# Redesigning a nanobody against a DUF4188 protein

The target is a DUF4188 domain-containing protein from Candidatus Bathyarchaeota archaeon.

Target sequence: MKVVFDGYWIWLLSEEKPSYRITGKYLFFSEDMDRLIRIATNEIENHGFHRAKVNLHLLEGQTEHVLCLYYMDDSRKHELAERNRQEYGVKYRYWKSDEATLKGQYSKEFLNKLTEFERKHFTSRKNHHVRPKSRRIER

Starting nanobody, numbered sequentially rather than by an antibody scheme: QVQLQESGGGLVQAGGSLRLSCAASGNISSIIWMGWYRQAPGKEREFVAGIPRRTALYADSVKGRFTISRDNAKNTVYLQMNSLKPEDTAVYYCAAYDVATRQTYWGQGTQVTVSS

Structure prediction before any mutation:
């Protein structure tokens, strides 16, 4: 598993790149960031997910961290709901299409670890200039 | 501003151990994660280990051999490197992210050389 720190986001990436196009994500919420990191790790290592992120810093007005578990469609929503009920026990949202993902900032390091399909999803879908005008993670 | 001071690099035979240290100083109240990266000559810098709070995370190539730990009282992270291999030879960099400045701060790097 590869790990990329991108500002206050941490990305968890499988070594094997997905053969599918990401179109959205499943959402898990907890006050305990470490629990969300363990969920992401388990889903990537044992359950055929490839890309996840967790915020390491709560924005104003928020009391919970979020895990975004990326996938090609909503076909796994019931599987994740069941695993959450049996193993994780956190707040879970079935599926969110990825229209909101483009509001985040992505480092060059993160984008370079993606496939061409994945990179286009994160860089050009909603905002053709995708990367914020501010400098990404330098170096 | 955040300053990172690394120590503990050196030359070691394959199968040996080293312990790296990184002490953070300055305006450190807004640091939300610390970790270790490495860069071998002619290669891209790669993640080694990180500890955003209590959960340690490792690159697959070092899992089971390296251990990251944190001393919050000293604002210091450690990297215990066991069962070292020649492919672990690199400059090791400490990194920390400060949410207040929105910047990643880097140490100067410490050379680790593993001879066969």
């Amino acid at each position: 598993m590869k790990v990329v720190f991108d500002g206050y986001w941490i990305w968890l990436l499988s070594e094997e790149k997905p053969s599918y196009r990401i179109t959205g994500k499943y959402l898990f919420f907890s006050e305990d960031m470490d629990r969300l990191i363990r969920i992401a790790t388990n889903e990537i290592e044992n359950h055929g997910f490839h890309r996840a992120k967790v915020n390491l810093h709560l924005l104003e007005g928020q009391t919970e961290h979020v895990l975004c578990l990326y996938y090609m469609d909503d076909s796994r929503k019931h599987e994740l709901a069941e695993r959450n009920r049996q193993e994780y026990g956190v707040k879970y949202r079935y599926w969110k299409s990825d229209e909101a993902t483009l509001k985040g900032q992505y480092s060059k390091e993160f984008l370079n670890k993606l496939t061409e399909f994945e990179r286009k999803h994160f860089t050009s879908r909603k905002n053709h200039h995708v990367r914020p005008k501010s400098r990404r993670i330098e170096r | 501003q955040v300053q990172l001071q690394e120590s503990g690099g050196g030359l070691v035979q394959a199968g040996g151990s080293l312990r790296l240290s990184c002490a953070a100083s300055g305006n450190i109240s807004s640091i939300i994660w610390m970790g270790w990266y490495r860069q071998a000559p002619g290669k891209e810098r790669e993640f080694v280990a990180g500890i955003p709070r209590r959960t340690a995370l490792y690159a697959d190539s070092v899992k089971g051999r390296f251990t990251i730990s944190r001393d919050n009282a000293k604002n210091t992270v450690y990297l215990q490197m066991n069962s070292l291999k020649p492919e672990d030879t690199a400059v090791y960099y400490c990194a920390a992210y400060d949410v207040a400045t929105r910047q990643t701060y880097w140490g100067q790097g410490t050379q680790v050389t593993v001879s066969s």

All structures and binding outcomes here are computed predictions, and none has been checked by experiment.

## Trial 1: Trp33→Met

Problem: Consider Trp33→Met in the binder's CDR1. Does it raise, lower or preserve predicted binding?

Solution: It roughly preserves it. Trp33 rests against target Phe5, and methionine does the same. The pose shifts, bringing binder Phe47 against target Lys2 and binder Pro52 against target Ile10. The large indole ring therefore seems dispensable, but the swap brings no clear gain. The starting design remains the parent, the best design so far on which each trial builds.

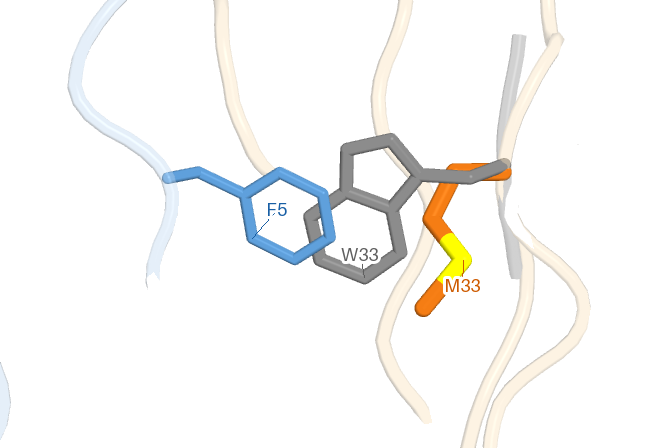
Trp33→Met beside target Phe5, with the old binder laid onto the new pose, the old side chain in gray, the new one in orange and the target in blue. Here and below, any dashes link polar atoms that lie close in one sampled model; the text follows the consensus of the predictions, so the two can differ.

## Trial 2: Arg54→Gly and Thr55→Arg

Problem: Would Arg54→Gly with Thr55→Arg, both in CDR2, be expected to mature affinity?

Solution: No, predicted affinity erodes sharply. In the parent, Arg54 forms salt bridges with target Asp32 and Asp34, while Thr55 hydrogen-bonds to Asp34 and leans on target Ile37. The variant has no reliable pose, so its contacts are unknown. An arginine moved one place along probably cannot recreate that arrangement, though either change could be responsible.

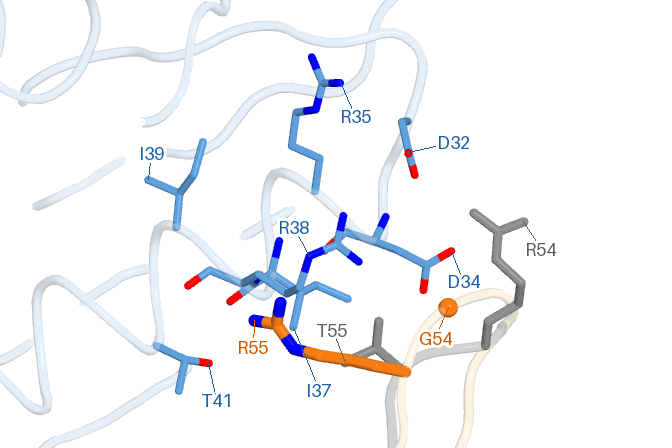
Arg54→Gly and Thr55→Arg laid onto the parent's pose, near target Asp32, Asp34, Ile37 and Arg38.

## Trial 3: Gly50→Asn and Pro52→Asp

Problem: Following Gly50→Asn and Pro52→Asp in CDR2, how does the binder compare with the parent?

Solution: It is predicted to bind far worse. Gly50 has no lasting target contact in the parent, and Pro52 sits against target Ile37. The variant cannot be placed with confidence. A carboxylate is plausibly costly beside a hydrophobic side chain, and asparagine may crowd a spot that glycine leaves open, but the two effects are not separated.

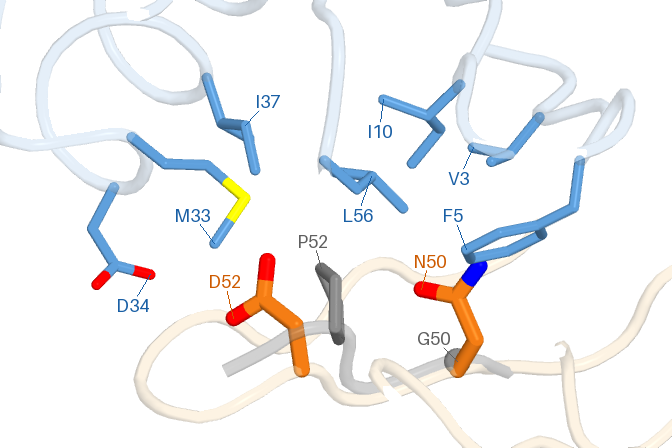
Gly50→Asn and Pro52→Asp laid onto the parent's pose, near target Val3, Ile10, Asp34 and Ile37.

## Trial 4: Leu57→Asn

Problem: Consider Leu57→Asn in CDR2. Does predicted binding rise, fall or hold?

Solution: It falls steeply. Leu57 nestles among target Val3 and Leu12, both on strands, and Ile37 on a helix. With asparagine, no dependable pose emerges. The two side chains are similar in shape, so the likely trouble is polarity: an amide gives up its water and finds no hydrogen-bond partner among these nonpolar side chains.

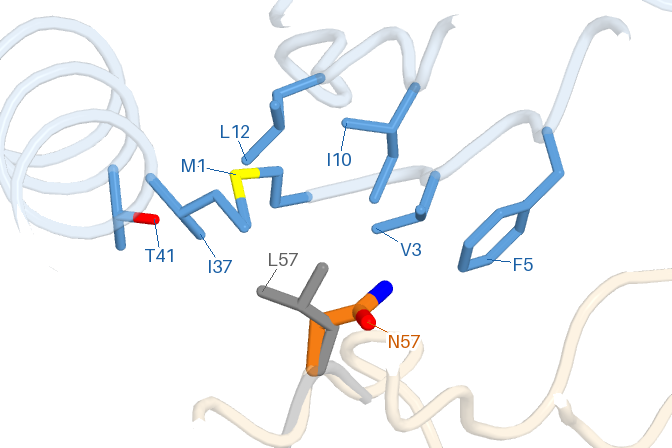
Leu57→Asn laid onto the parent's pose, near target Val3, Leu12 and Ile37.

## Trial 5: Gly50→Asn and Tyr97→Thr

Problem: Would Gly50→Asn in CDR2 with Tyr97→Thr in CDR3 count as affinity-maturing?

Solution: No, modelled affinity drops a long way. Tyr97 lies against target Gly7 and Tyr8, whereas the shorter threonine meets target Phe5. Asn50 only grazes target Val3. As the pose shifts, binder Ile32 loses target Leu56, binder Trp33 and Pro52 reach target Ile10, and binder Arg102 reaches Tyr8. The new contacts apparently fail to compensate, though neither change can be blamed alone.

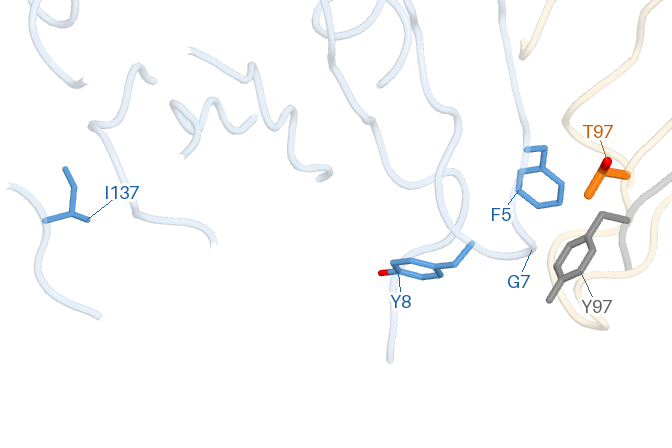
Tyr97→Thr with target Phe5, Gly7 and Tyr8.

## Trial 6: Tyr97→Arg

Problem: Following Tyr97→Arg in CDR3, how does the binder measure up to the parent?

Solution: It is predicted to bind better. Where tyrosine rests on target Gly7 and Tyr8, arginine lies against target Phe5 and hydrogen-bonds to the Gly7 backbone. Its long stem and hydrogen-donating tip seem well matched to an aromatic ring beside an accessible backbone. Elsewhere, binder Trp33, Phe47 and Arg102 gain contact with target Val3, Lys2 and Tyr8, respectively. Arg97 is carried forward.

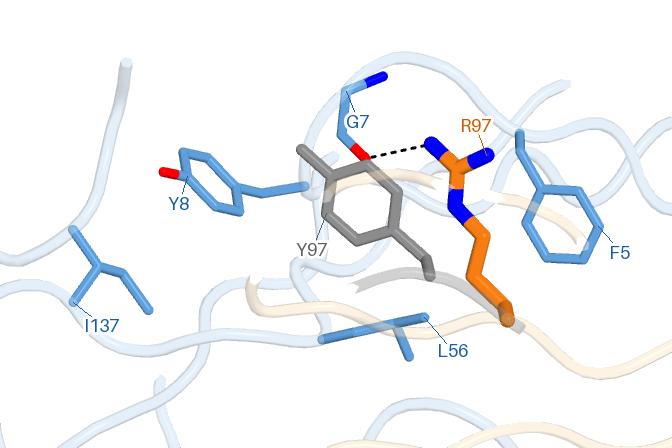
Tyr97→Arg with target Phe5, Gly7, Tyr8 and Leu56.

## Trial 7: Pro52→Val and Gln103→Arg

Problem: Consider Pro52→Val in CDR2 with Gln103→Arg in CDR3. Do they raise, lower or preserve predicted binding?

Solution: They raise it. Valine keeps proline's contact with target Ile37, and binder Ile32 gains one with target Met33. Neither glutamine nor arginine at 103 engages the target consistently. Valine may fit the hydrophobic surface better or let the loop relax, but an indirect effect of Arg103 is also possible. Both changes join the parent.

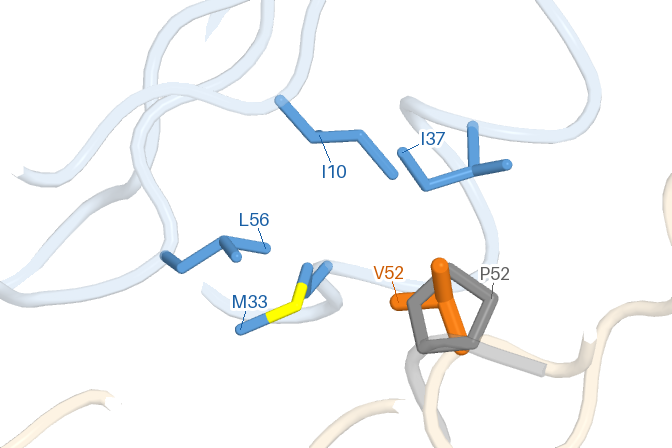
Pro52→Val with target Ile10, Met33, Ile37 and Leu56.

## Trial 8: Arg102→Ala

Problem: Would Arg102→Ala in CDR3 be considered an affinity-maturing change?

Solution: No, predicted affinity stays about flat. Alanine touches target Gly7 and Tyr8, just as arginine does. This suggests that the contact needs only the part of the residue near the backbone, with little help from the charged tip. The parent keeps Arg102.

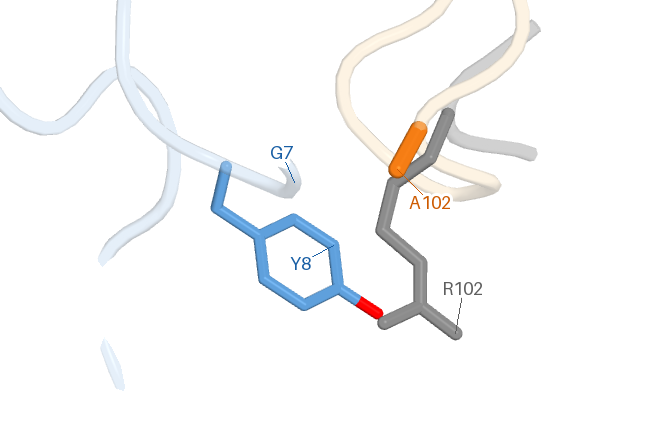
Arg102→Ala with target Gly7 and Tyr8.

## Trial 9: Arg54→Pro and Arg102→Tyr

Problem: After Arg54→Pro in CDR2 and Arg102→Tyr in CDR3, how does the binder compare with the parent?

Solution: Its computed binding is much worse. The parent's Arg54 holds target Asp34 through a salt bridge and a backbone hydrogen bond, while Arg102 lies on target Gly7 and Tyr8. The variant's placement is too uncertain to read. Proline has neither a charge nor a backbone NH, which makes it the natural suspect, although the tyrosine may contribute.

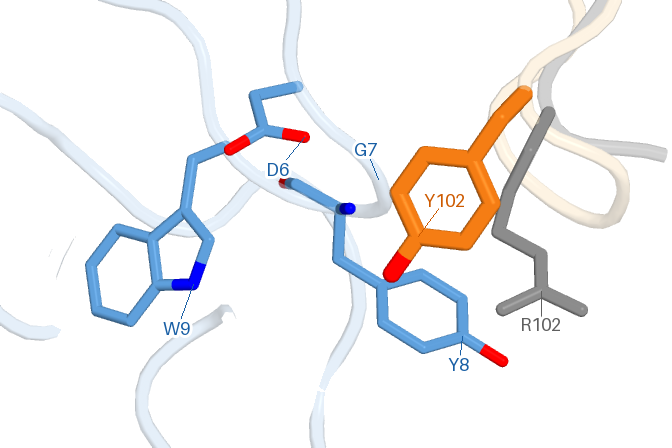
Arg102→Tyr laid onto the parent's pose, near target Asp6, Gly7, Tyr8 and Trp9.

## Trial 10: Val52→Trp and Val99→Thr

Problem: Consider Val52→Trp in CDR2 with Val99→Thr in CDR3. Does predicted binding rise, fall or hold?

Solution: It falls by a wide margin. Tryptophan keeps valine's contact with target Ile37 and adds target Val3, Ile10 and Met33, but the binder adopts a different pose. Thr99 loses the hold that Val99 has on target Leu56. The bulky ring may force the rearrangement, or the polar threonine may loosen CDR3. Either way, broader contact at one residue need not improve the whole interface.

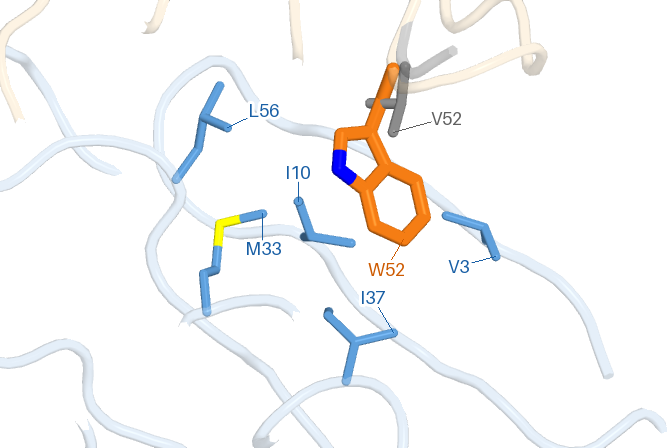
Val52→Trp with the old binder laid onto the new pose, near target Val3, Ile10, Met33 and Ile37.

## Trial 11: Tyr58→Gly

Problem: Would Tyr58→Gly in CDR2 be expected to mature affinity?

Solution: No, it erodes predicted affinity. Tyrosine and glycine alike only brush target Met1, but the neighbouring binder residue, Leu57, loses its contact with target Val3. A reasonable inference is that glycine makes this stretch more flexible, leaving the leucine less well positioned.

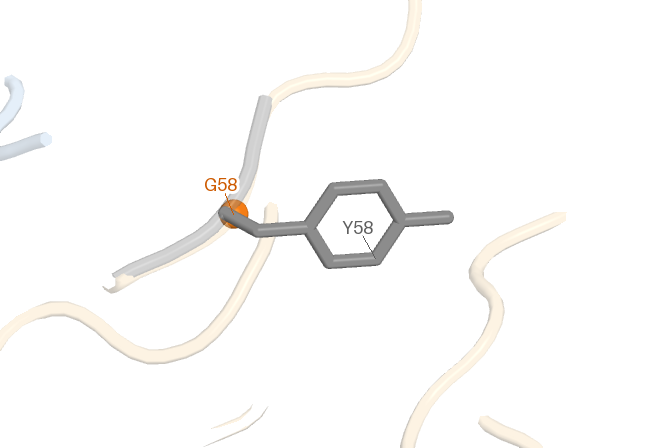
Tyr58→Gly, with no target residue close enough to be drawn.

## Trial 12: Thr55→Arg and Arg97→Met

Problem: Following Thr55→Arg in CDR2 and Arg97→Met in CDR3, how does the binder fare against the parent?

Solution: It is predicted to bind far worse. Arg55 still touches target Ile37, but gives up threonine's hydrogen bonds to target Asp34 and puts a positive charge beside target Arg38. Binder Arg54 also loses its backbone bond to Asp34. Met97 contacts target Phe5, Gly7 and Leu56 without arginine's bond to the Gly7 backbone, and binder Trp33 gains target Ile10. Lost hydrogen bonds and charge repulsion probably outweigh the added packing, with each change's share unknown.

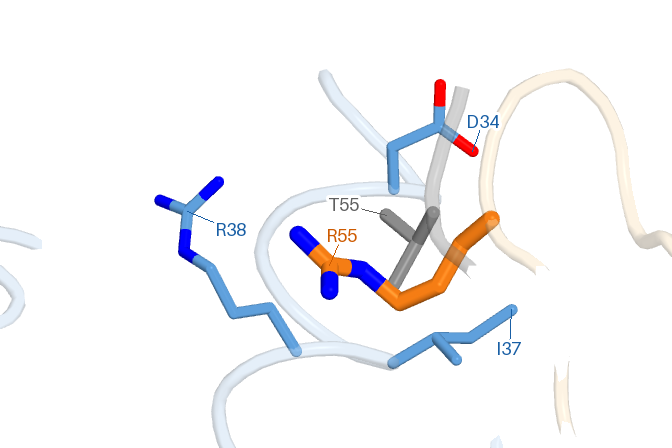
Thr55→Arg with target Asp34, Ile37 and Arg38.

## Trial 13: Trp33→Phe and Tyr58→Phe

Problem: Consider Trp33→Phe in CDR1 with Tyr58→Phe in CDR2. Do they raise, lower or preserve predicted binding?

Solution: They raise it. Phe33 stays on target Phe5 but gives up tryptophan's contact with target Val3, and Phe58 skims target Met1 as tyrosine does. Binder Val52 gains target Ile10, while binder Leu57 loses target Leu12. These exchanges do not clearly explain the gain, and neither change is tested alone. Both are carried forward.

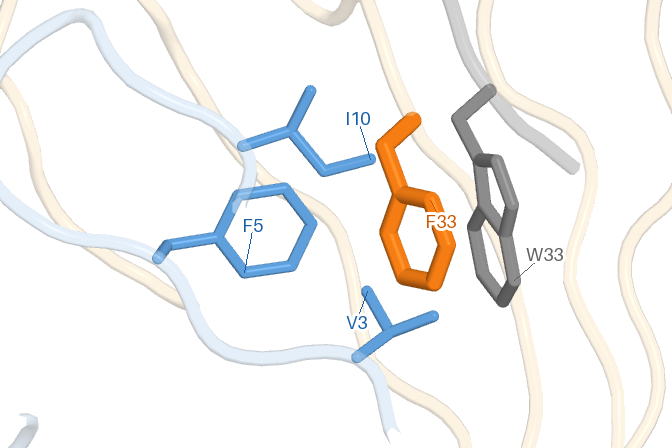
Trp33→Phe with target Val3, Phe5 and Ile10.

## Trial 14: Phe33→Leu and Val99→Ser

Problem: Would Phe33→Leu in CDR1 with Val99→Ser in CDR3 count as affinity-maturing?

Solution: No, predicted affinity declines. The partners are unchanged: binder position 33 still meets target Phe5, and 99 still meets target Leu56. The difference may lie in contact quality, since serine offers less nonpolar surface than valine, and leucine may fit against Phe5 less snugly. The trial cannot tell these apart.

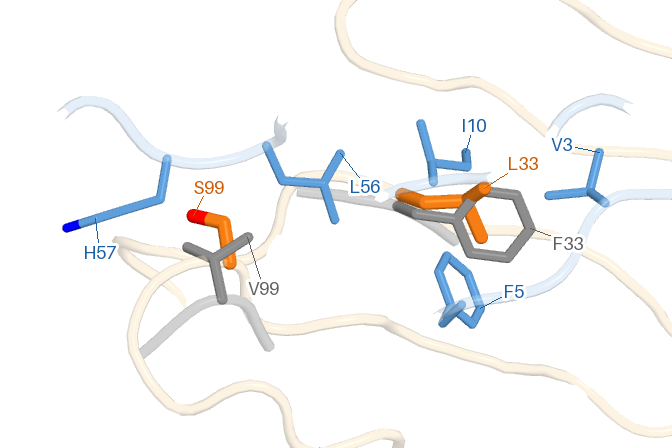
Phe33→Leu and Val99→Ser with target Phe5, Ile10, Leu56 and His57.

## Trial 15: Thr104→Val

Problem: Following Thr104→Val in CDR3, how does the binder compare with the parent?

Solution: It is predicted to bind worse. Threonine hardly reaches target Phe5, whereas valine settles against it, and binder Arg97 gains contact with target Leu56. The contacts do not account for the decline. The parent keeps Thr104.

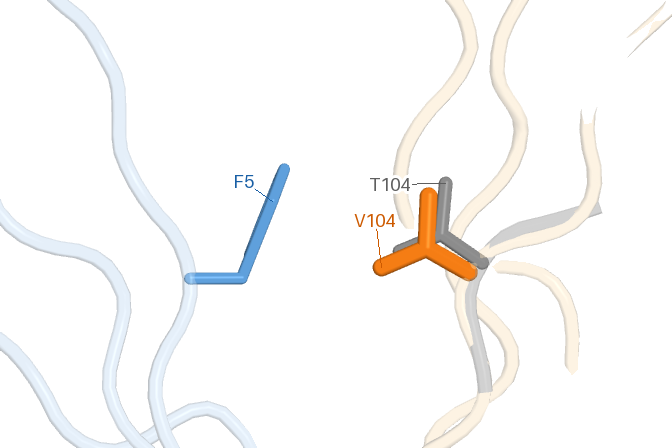
Thr104→Val with target Phe5.

## The resulting design

The overall best design comes from trial 13 and carries Trp33→Phe, Pro52→Val, Tyr58→Phe, Tyr97→Arg and Gln103→Arg. It is predicted to bind far better than the starting nanobody, and its interface is modelled with confidence.

Final sequence: QVQLQESGGGLVQAGGSLRLSCAASGNISSIIFMGWYRQAPGKEREFVAGIVRRTALFADSVKGRFTISRDNAKNTVYLQMNSLKPEDTAVYYCAARDVATRRTYWGQGTQVTVSS

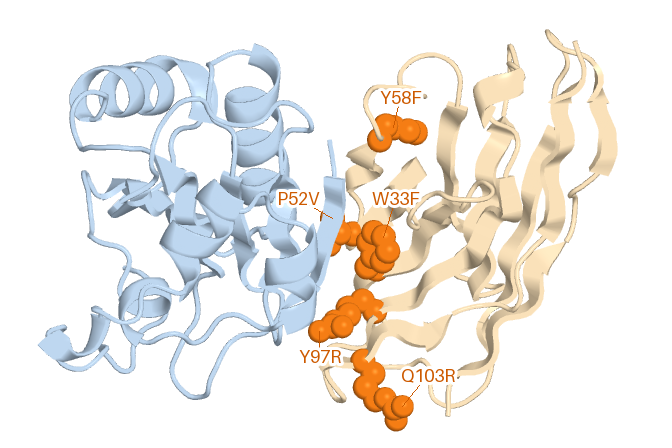
The whole final complex, with the target in pale blue, the binder in pale orange and the side chains that differ from the start as orange spheres.

## What this target wants from a binder

The predictions favor modestly sized hydrophobic side chains against target Val3, Ile10 and Ile37, supplied by binder Val52 and Leu57. Beside them, they favor a polar anchor: binder Arg54 pairs with target Asp32 and Asp34, and binder Thr55 hydrogen-bonds to Asp34. Every variant that alters this anchor fares far worse, though each carries a second change.

Around target Phe5, the predictions favor arginine at binder position 97, where it can both pack and bond to the target's Gly7 backbone. Binder position 33 accepts more than one hydrophobic side chain, with phenylalanine in the best design. Binder Ile32 and Val99 cover target Leu56, while binder position 102 does about as well with alanine as with arginine.

The framework takes part too, although no trial tests it. Its Tyr37 bonds to the backbone of target Val3, Phe47 rests on target Lys2 and Val3, Asp60 bonds to target Met1 and Glu15, and Lys63 pairs with target Glu45.

On the binder, single changes argue against asparagine at 57, glycine at 58 and valine at 104. Paired changes warn, less specifically, against asparagine at 50, aspartate or tryptophan at 52, glycine or proline at 54, arginine at 55, threonine or methionine at 97, and small polar residues at 99. Overall, the predictions favor keeping the hydrogen bonds and close hydrophobic fit over simply adding contacts.